# Shaping a nanobody against a bacterial thioesterase

The surface this nanobody covers lies where the two ends of the target chain meet. An extended N-terminal stretch runs beside a short C-terminal helix that mixes hydrophobic and acidic side chains, while a neighboring helical region adds a tyrosine and some lysines. The target is a bacterial acyl-CoA thioesterase of the YbgC/FadM family.

Target sequence: MKKIIKCEDIEFQIYIEDTDFQGVVYHSNYLKYFERSRSEFLSYANISQNKLREKDLAFIVKSIKINYLKAAELGNQIVVQSNVEKKSNARMIFYQKVVDKISREEFVNGEVEVCFINLSSKKPKKFPDDLLLIFD

Starting nanobody: QWQLVESGGGLVQAGGSLRLSCTASGFTVSTAIMGWYRQTAGNEREWVAFITVGGSTKYADSVKGRFTISRDNAKNTVYLQMNSLKPEDTAVYYCAAMIGYEGYTYLYWGQGTPVTVSS

Computed backbone of the complex, before any changes:
């Protein structure tokens, strides 16, 4: 059975700083919302990215596939919904989307491939044991 | 709505024993992977013990032979029996559950119960 872990939903209010002159969210900001959700998942799973970097280890984004379906606007309340699946002991895919809090209409969806690496060598490293336990 | 409520923490002398309880509501403990973690001040949580759906148990090296995880399905409760306690076992102990629901696995934490082992 394929094991997909549900990440906790993260809510954001869209402010003027998120938008362009037309009052719509600039497309690259959705990537930031996705990243915050992934960071919250790692923290909730008892994984400190700061402590990993002290050990010369980090999660990096290898690739992103993203589809922009409808623009979120100034004043919208959005929810980032994320699920994650292990693809190997060093790679995982986050399935992420941004929806309207009230209507549940989908603004954006994407797939984010994340790798765990040694920063100096740039080579893949086995995930921290705490993360492997969650996937197993 | 899921809840995990830990109890049984407190002050105990080194060499003593303490039994922690984690009572679940909203799901059945026998259908989830249940575990205990602990956190000392200024440190990250560390894994202590797991019990699988099938009843298999696993322990961190630091507690093997001293701690026992078990569950009572009738009371929907998981226990951590802690024997031969050391000052180093002083921590806040958290119950954790990995719950399968509608095709997803959810990681859920209790609020923690403090344990102090005095020398």
């Amino acid at each position: 059975m394929k094991k997909i872990i549900k990440c906790e939903d993260i809510e954001f209010q869209i402010y003027i700083e998120d938008t362009d002159f037309q009052g719509v969210v600039y497309h690259s900001n959705y990537l930031k919302y996705f990243e915050r959700s992934r960071s919250e998942f790692l923290s909730y799973a008892n994984i400190s990215q700061n402590k990993l970097r002290e050990k010369d280890l980090a999660f990096i984004v290898k690739s992103i596939k993203i589809n922009y379906l409808k623009a979120a606007e100034l004043g919208n309340q959005i929810v980032v919904q994320s699920n994650v699946e292990k693809k190997s002991n060093a790679r995982m895919i986050f399935y992420q989307k941004v929806v309207d809090k009230i209507s549940r209409e989908e603004f954006v969806n994407g797939e984010v491939e994340v790798c765990f690496i040694n920063l100096s060598s740039k080579k893949p490293k086995k995930f921290p044991d705490d993360l492997l336990l969650i996937f197993d | 709505q899921w809840q995990l409520v830990e109890s049984g923490g407190g002050l105990v002398q080194a060499g003593g024993s303490l039994r922690l309880s984690c009572t679940a509501s909203g799901f059945t403990v026998s259908t989830a992977i249940m575990g205990w973690y602990r956190q000392t001040a200024g440190n990250e949580r560390e894994w202590v013990a797991f019990i699988t759906v099938g009843g298999s148990t696993k322990y961190a090296d630091s507690v093997k032979g001293r701690f026992t995880i078990s569950r009572d399905n009738a009371k929907n409760t998981v226990y951590l029996q802690m024997n031969s306690l050391k000052p180093e076992d002083t921590a806040v102990y958290y119950c954790a559950a990995m719950i399968g629901y509608e095709g997803y696995t959810y990681l859920y934490w209790g609020q923690g119960t403090p344990v102090t082992v005095s020398s």

Every structure and binding effect described here is computed, not measured. Residues are numbered sequentially along each chain, without an antibody numbering scheme. The substitutions fall in the nanobody's variable loops, CDR1, CDR2 and CDR3. Each variant is built on and compared with the baseline, meaning the best design so far.

## The CDR3 loop

What happens with Tyr106→Leu in the nanobody's CDR3? Predicted binding is weaker. Leucine keeps some hydrophobic character but gives up the aromatic ring and its hydroxyl. Neither the starting design nor this variant can be placed reliably on the target, so no particular contact explains the loss.

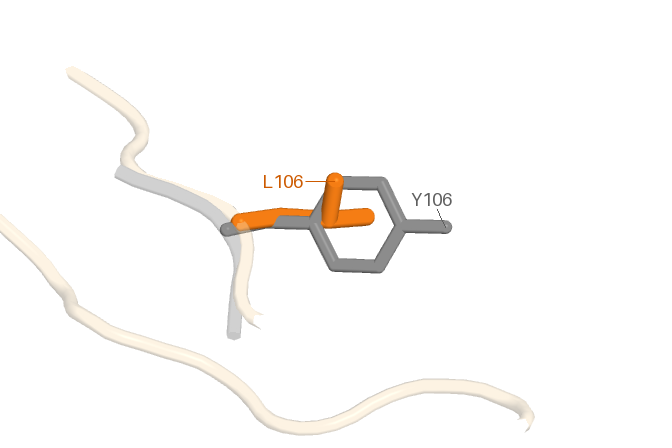
Tyr106→Leu, with the old binder overlaid on the new pose, the old side chain gray and the new one orange; target residues, blue in these close-ups, are too distant to appear here. These views use one predicted model apiece and draw its polar contacts as dashes; some don't hold up in repeat predictions, and the text doesn't count them.

How do Thr105→Gln and Tyr108→Ala fare together in the same loop? The pair is disfavored by the calculation. One substitution lengthens a small polar side chain, and the other cuts a ring back to a methyl group. The binding mode remains uncertain, and their effects cannot be separated.

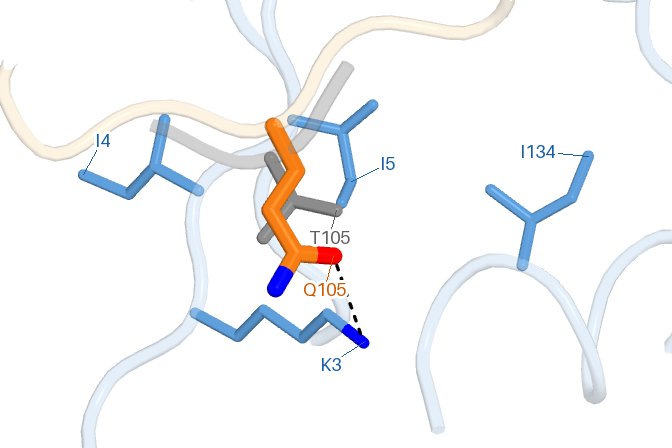
Thr105→Gln, shown with target Lys3, Ile4, Ile5 and Ile134.

What does a positive charge in CDR3 do, through Leu107→Arg? It is expected to hurt. Arginine is much costlier to bury than leucine, which could matter if this position faces a nonpolar surface, but there is no dependable model of this complex to check.

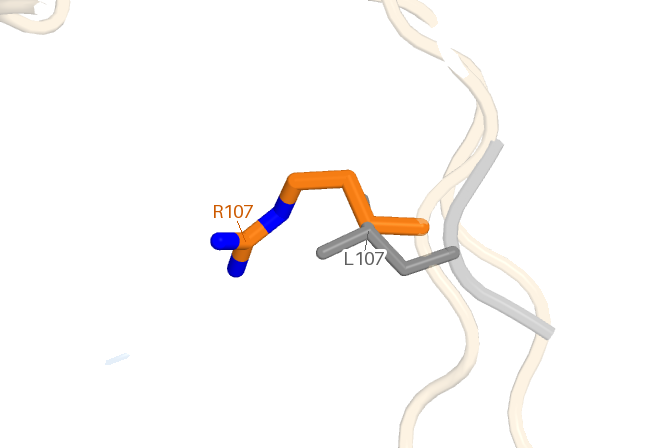
Leu107→Arg, with the old binder overlaid on the new pose and no target residue near enough to draw.

Suppose CDR3 takes two phenylalanines, Tyr104→Phe and Leu107→Phe? The variant has weaker predicted binding than the baseline. Position 104 loses only a hydroxyl, while position 107 trades a branched side chain for a broad ring. With the nanobody's placement unresolved, neither can be singled out.

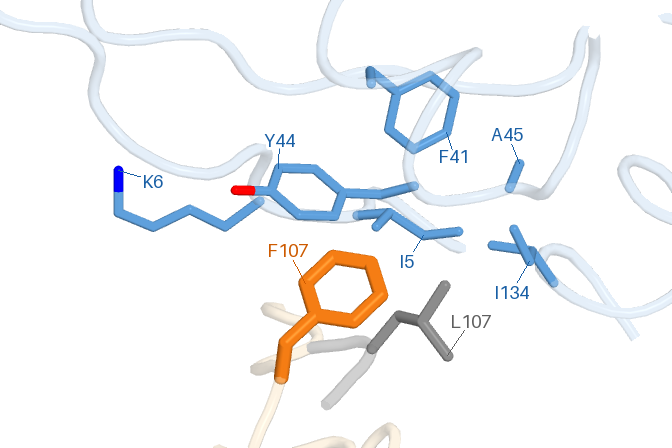
Leu107→Phe among target Ile5, Lys6, Phe41, Tyr44, Ala45 and Ile134.

And Leu107→Phe by itself? The calculation disfavors this too. Since both arginine and phenylalanine fall short of leucine, position 107 may need a particular size and shape as well as a nonpolar side chain. That is an inference from the outcomes, without trustworthy contacts behind it.

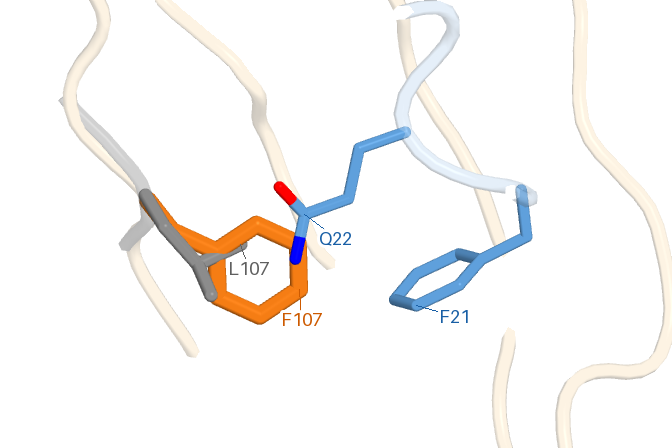
Leu107→Phe with target Phe21 and Gln22, the old binder overlaid on the new pose.

How does CDR3 respond to Thr105→Met? The substitution is expected to hurt binding. Threonine branches close to the backbone and tends to suit extended conformations, whereas methionine is long and flexible. Losing that bias is a possible cause, though the modelled complex is too uncertain to confirm it.

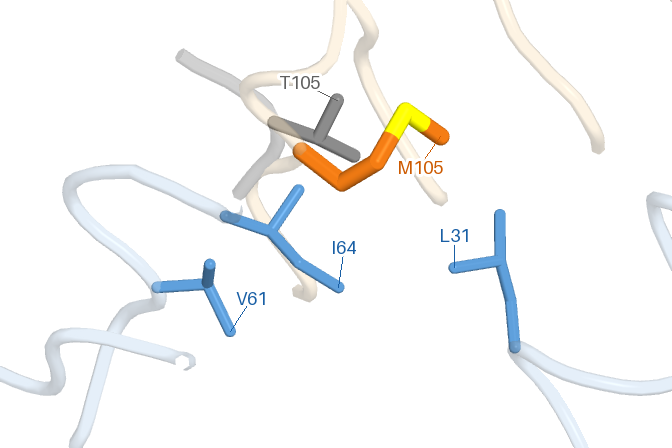
Thr105→Met with target Leu31, Val61 and Ile64, the old binder overlaid on the new pose.

What if two CDR3 tyrosines change at once, as Tyr104→Arg and Tyr106→Gly? Predicted binding weakens. The loop loses two rings while gaining a charge and a more flexible backbone. No clear binding mode emerges to show which of these matters.

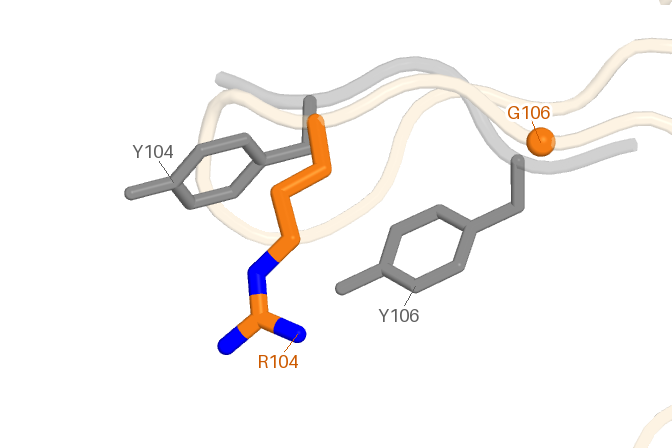
Tyr104→Arg and Tyr106→Gly, with the old binder overlaid on the new pose and no target residue within drawing range.

## CDR3, its base and neighboring CDR1

What comes of pairing Met98→Ala, at the base of CDR3, with Tyr106→Leu? This combination is disfavored by the calculation, and its position on the target is again doubtful. Because Tyr106→Leu is already unfavorable alone, the result says little about the alanine.

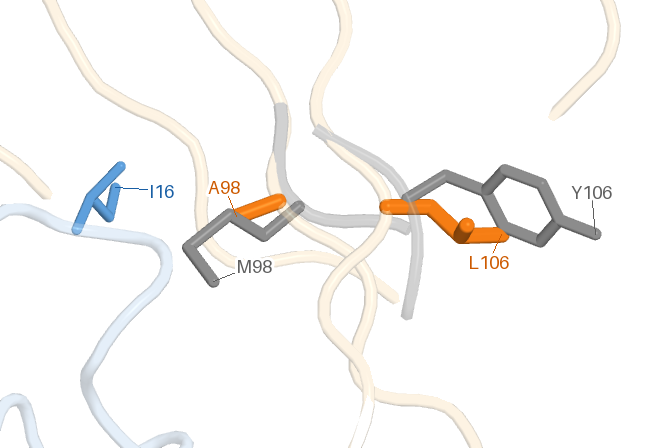
Met98→Ala and Tyr106→Leu with target Ile16, the old binder overlaid on the new pose.

How about Ile33→Arg in CDR1 together with Tyr106→Gly in CDR3? The pair is expected to hurt, and there are no reliable contacts to say why. Every variant that replaces Tyr106 has fallen below the baseline, which suggests that the ring is useful, although only the leucine substitution tests this position alone.

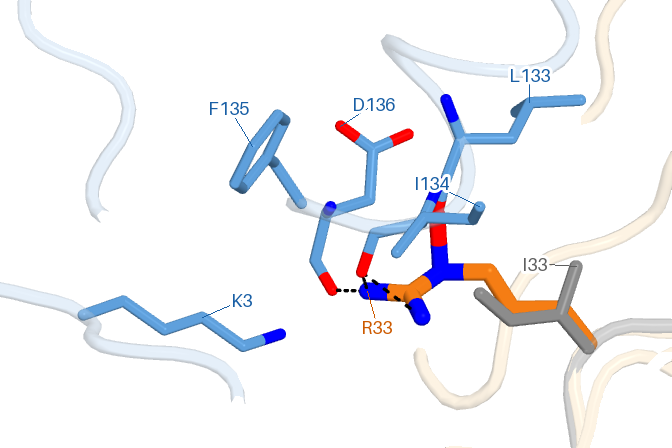
Ile33→Arg with target Lys3 and Leu133 through Asp136, the old binder overlaid on the new pose.

Does a smaller polar residue suit CDR3, as in Tyr104→Asn? Predicted binding is weaker. Asparagine can still form hydrogen bonds but lacks the reach and broad face of tyrosine. The geometry is too unsettled to test that explanation, and the starting design remains the baseline.

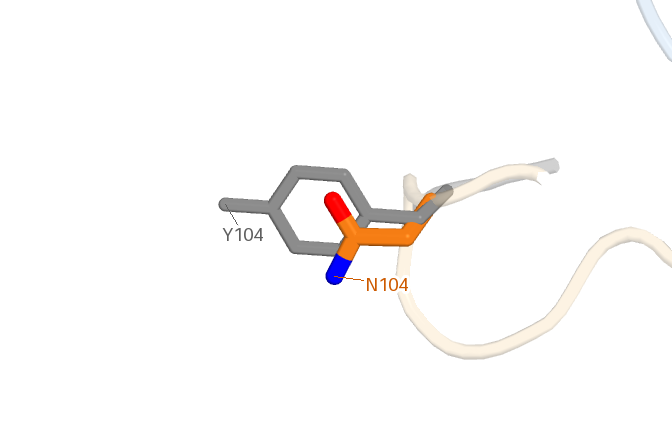
Tyr104→Asn, with the old binder overlaid on the new pose and no target residue close enough to show.

What does Met98→Ala do on its own? It is expected to help, and this variant becomes the baseline. With methionine the nanobody has no well-defined placement. With alanine it settles onto the target, the new methyl group just grazing target Ile134 in the C-terminal helix.

A plausible reading is that the long methionine keeps this helix from approaching the base of CDR3, and alanine makes room. The result also points to Tyr106→Leu as the liability when the two are combined.

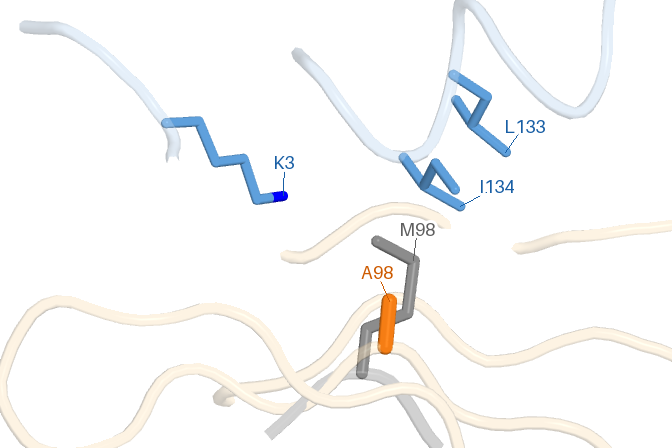
Met98→Ala, shown with target Lys3, Leu133 and Ile134.

With Ala98 in place, what follows from Ile33→Arg in CDR1 and Tyr104→Lys in CDR3? Predicted binding is stronger, and both substitutions are carried forward. Nanobody Ile33 rests against target Leu133, and arginine keeps that contact while also reaching target Asp136. Its long hydrocarbon stem and positive tip seem suited to a leucine beside an acidic chain end. Lys104 retains the tyrosine's contacts with target Lys6 and Asn83 but loses the one with Ile4.

Other nanobody residues adjust too. Tyr37 moves its hydrogen bond to the backbone of target Asp130, Trp47 meets target Asp129, and Phe50 slides from target Leu133 to Leu132. Neither substitution is tested alone, so the credit belongs to the pair.

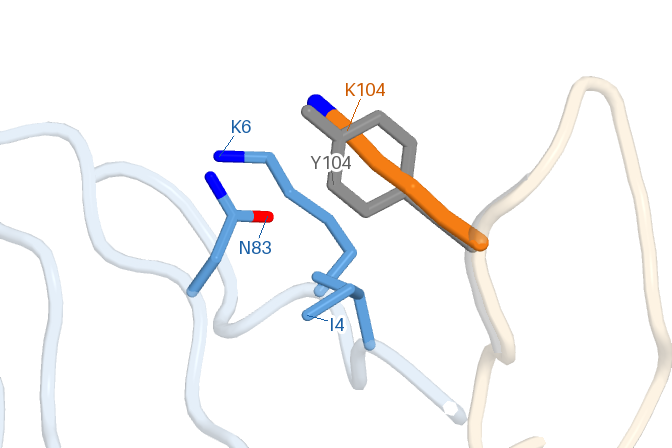
Tyr104→Lys, shown with target Ile4, Lys6 and Asn83.

## CDR2 and the target's C-terminus

What is the effect of Thr52→Arg in CDR2? The calculation favors it, and Arg52 joins the baseline. Threonine makes no consistent contact with the target, whereas arginine forms a salt bridge with target Asp136. Its added length and positive charge probably let it use an acidic partner that threonine cannot reach.

Elsewhere, nanobody Phe50 comes against target Asp136, Tyr37 against target Asp130, and Glu44 forms a salt bridge with target Lys55. Nanobody Thr105 loses touch with target Lys3. The predicted gain may therefore be spread across the interface.

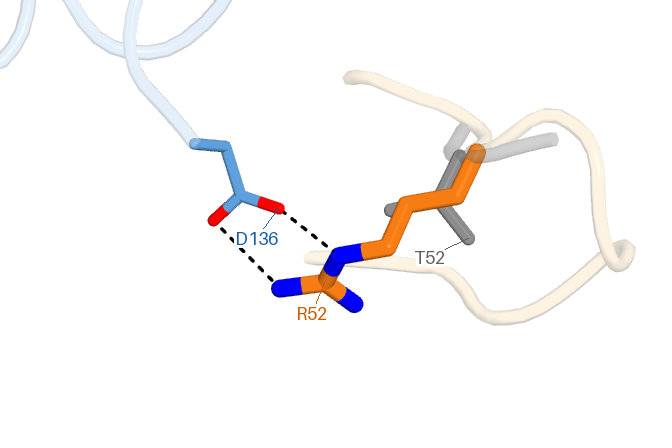
Thr52→Arg, shown with target Asp136.

Two residues along CDR2, what does Gly54→Asp do? Predicted binding is far weaker. Neither residue touches the target consistently, so local contacts do not explain it. The nanobody as a whole shifts, however: Tyr37 loses its backbone hydrogen bond and packing with target Asp130, and Glu44 loses its bridge to target Lys55.

New contacts, from nanobody Trp47 to target Leu133 and Thr105 to target Lys3, apparently do not compensate. Glycine may allow a turn that aspartate strains, or the negative charge may be unwelcome in a loop facing the target's acidic end.

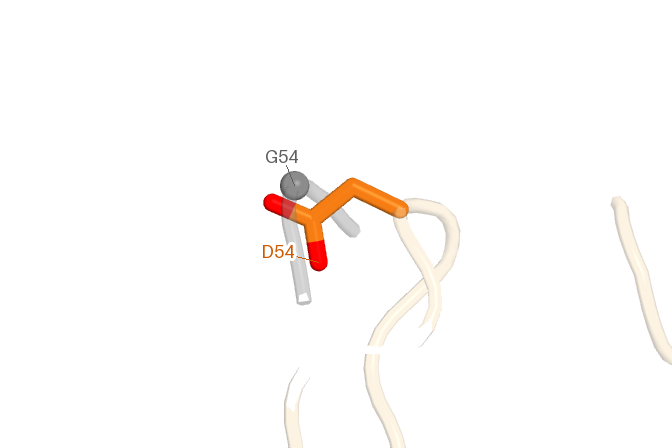
Gly54→Asp, with no target residue near enough to draw.

## Where CDR1 and CDR3 meet the chain ends

How does the base of CDR3 take Ala98→Tyr? The substitution is strongly disfavored by the calculation. In the baseline, alanine nestles against target Leu133 and Ile134, and tyrosine keeps only Ile134. The nanobody's Tyr37 and Glu44 again lose their links to target Asp130 and Lys55, while Glu44, Trp47 and Thr105 pick up target Ser48, Leu133 and Lys3, respectively. Methionine and tyrosine both fare worse than alanine, which suggests a space with room for only a small side chain.

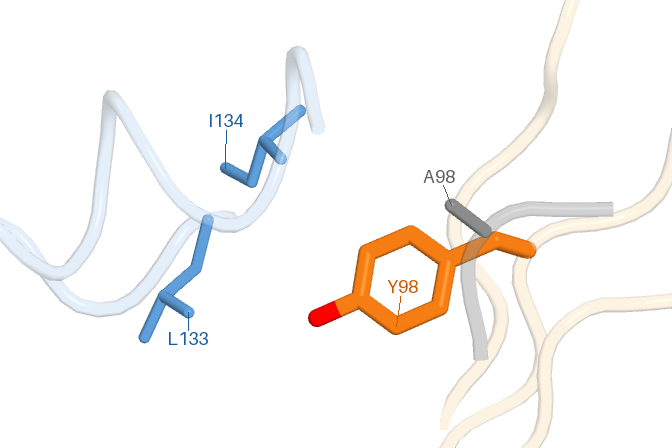
Ala98→Tyr, shown with target Leu133 and Ile134.

What happens when CDR1 swaps one positive residue for another, with Arg33→Lys? It is expected to hurt a great deal. Arginine lies against target Leu133 and hydrogen-bonds to its backbone. Lysine bonds to the backbones of target Leu133 and Asp136, but loses the packing and brings its charge close to target Lys3.

The nanobody shifts, giving up the same links to target Asp130 and Lys55, even as its Lys58 gains a salt bridge with target Asp136. Charge alone seems insufficient here, and arginine's flat tip may fit in a way that lysine's does not.

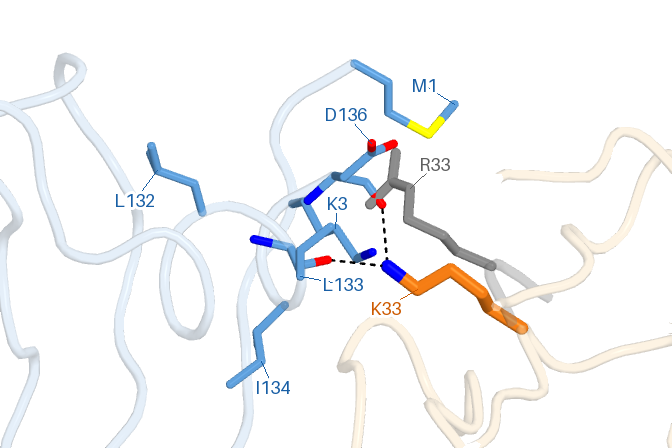
Arg33→Lys among target Met1, Lys3, Leu132, Leu133, Ile134 and Asp136.

What about two glutamates, Gly35→Glu in CDR1 and Thr105→Glu in CDR3? Predicted binding is much weaker, and the nanobody can no longer be placed with confidence. In the baseline, Gly35 only brushes target Leu133. Thr105 sits against target Met1 and Ile5, hydrogen-bonds to the backbone of Lys2, and pairs backbone to backbone with Ile4 and Lys6.

Either glutamate could push a charge against nonpolar side chains, so the blame cannot be assigned. The backbone pairing does fit the idea that threonine suits an extended conformation here better than glutamine, methionine or glutamate.

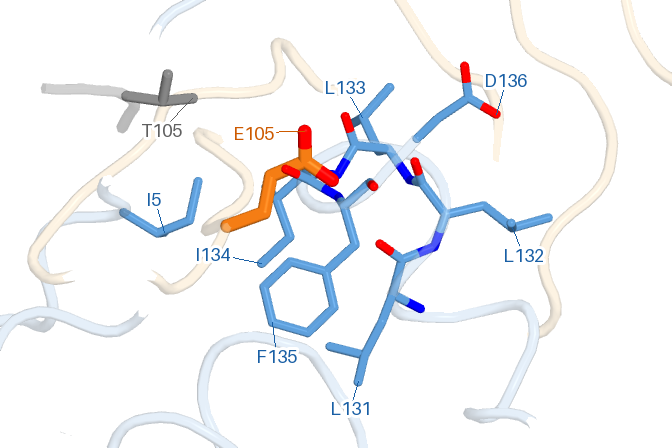
Thr105→Glu with target Ile5 and Leu131 through Asp136, the variant overlaid on the earlier design's pose.

And how does Gly100→Glu fare in CDR3? The calculation disfavors it heavily. Glycine lightly touches target Met1, while glutamate makes only glancing contact with target Lys3, without a salt bridge despite the opposite charges. The nanobody shifts, with the same contacts lost and gained as for Gly54→Asp. The loop may depend on glycine's small size or backbone freedom.

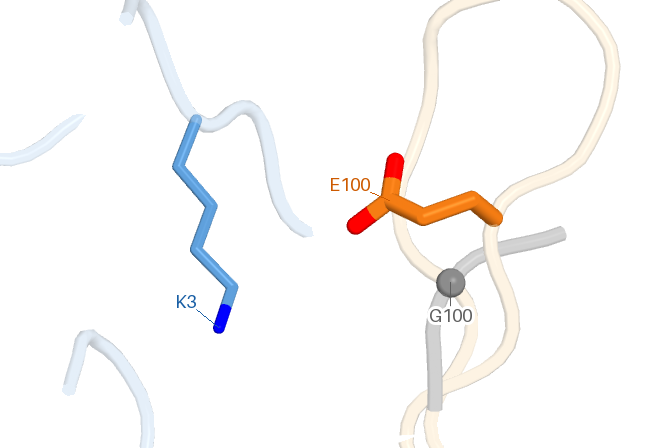
Gly100→Glu, shown with target Lys3.

## The interface as a whole

The best design in the series carries Ile33→Arg, Thr52→Arg, Met98→Ala and Tyr104→Lys. Its predicted binding is far stronger than that of the starting nanobody, and its interface is modelled with confidence.

Final sequence: QWQLVESGGGLVQAGGSLRLSCTASGFTVSTARMGWYRQTAGNEREWVAFIRVGGSTKYADSVKGRFTISRDNAKNTVYLQMNSLKPEDTAVYYCAAAIGYEGKTYLYWGQGTPVTVSS

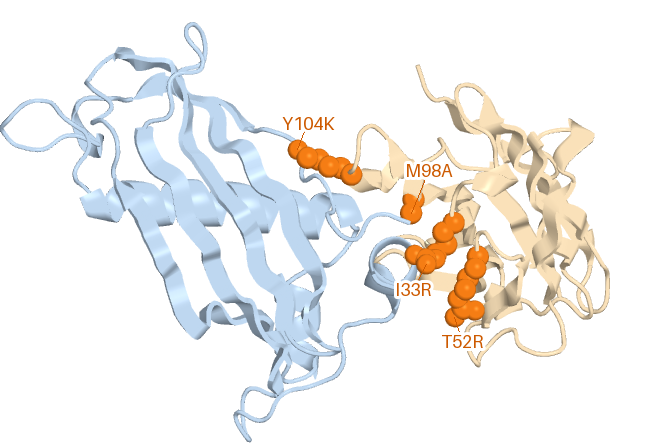
The final complex, with the target pale blue, the nanobody pale orange and the side chains that differ from the start as orange spheres.

The predictions favor a binder that holds both ends of the target chain. At the C-terminal end, target Leu133 and Ile134 are best met by a small residue at nanobody position 98, with Tyr37, Phe50 and Leu107 supplying the surrounding hydrophobic surface. Arginine is favored at position 33, against target Leu133 and its backbone, and at position 52, opposite target Asp136. At the N-terminal end, nanobody Thr105 provides the backbone pairing, flanked by Lys104 and Tyr106 against target Lys6.

Nanobody Leu107 and Trp109 cover target Tyr44 and Ala45, while framework residues Tyr37 and Glu44 hold target Asp130 and Lys55. The framework is never substituted, but those last links disappear repeatedly in strongly disfavored variants and look worth preserving.

The predictions argue against bulk at nanobody position 98, lysine at 33, acidic replacements for Gly54 or Gly100, and the replacements tried at 105 through 107. What they favor is a close fit around the target's hydrophobic helix, an undisturbed CDR3 backbone along its N-terminus, and arginines that reach its acidic end.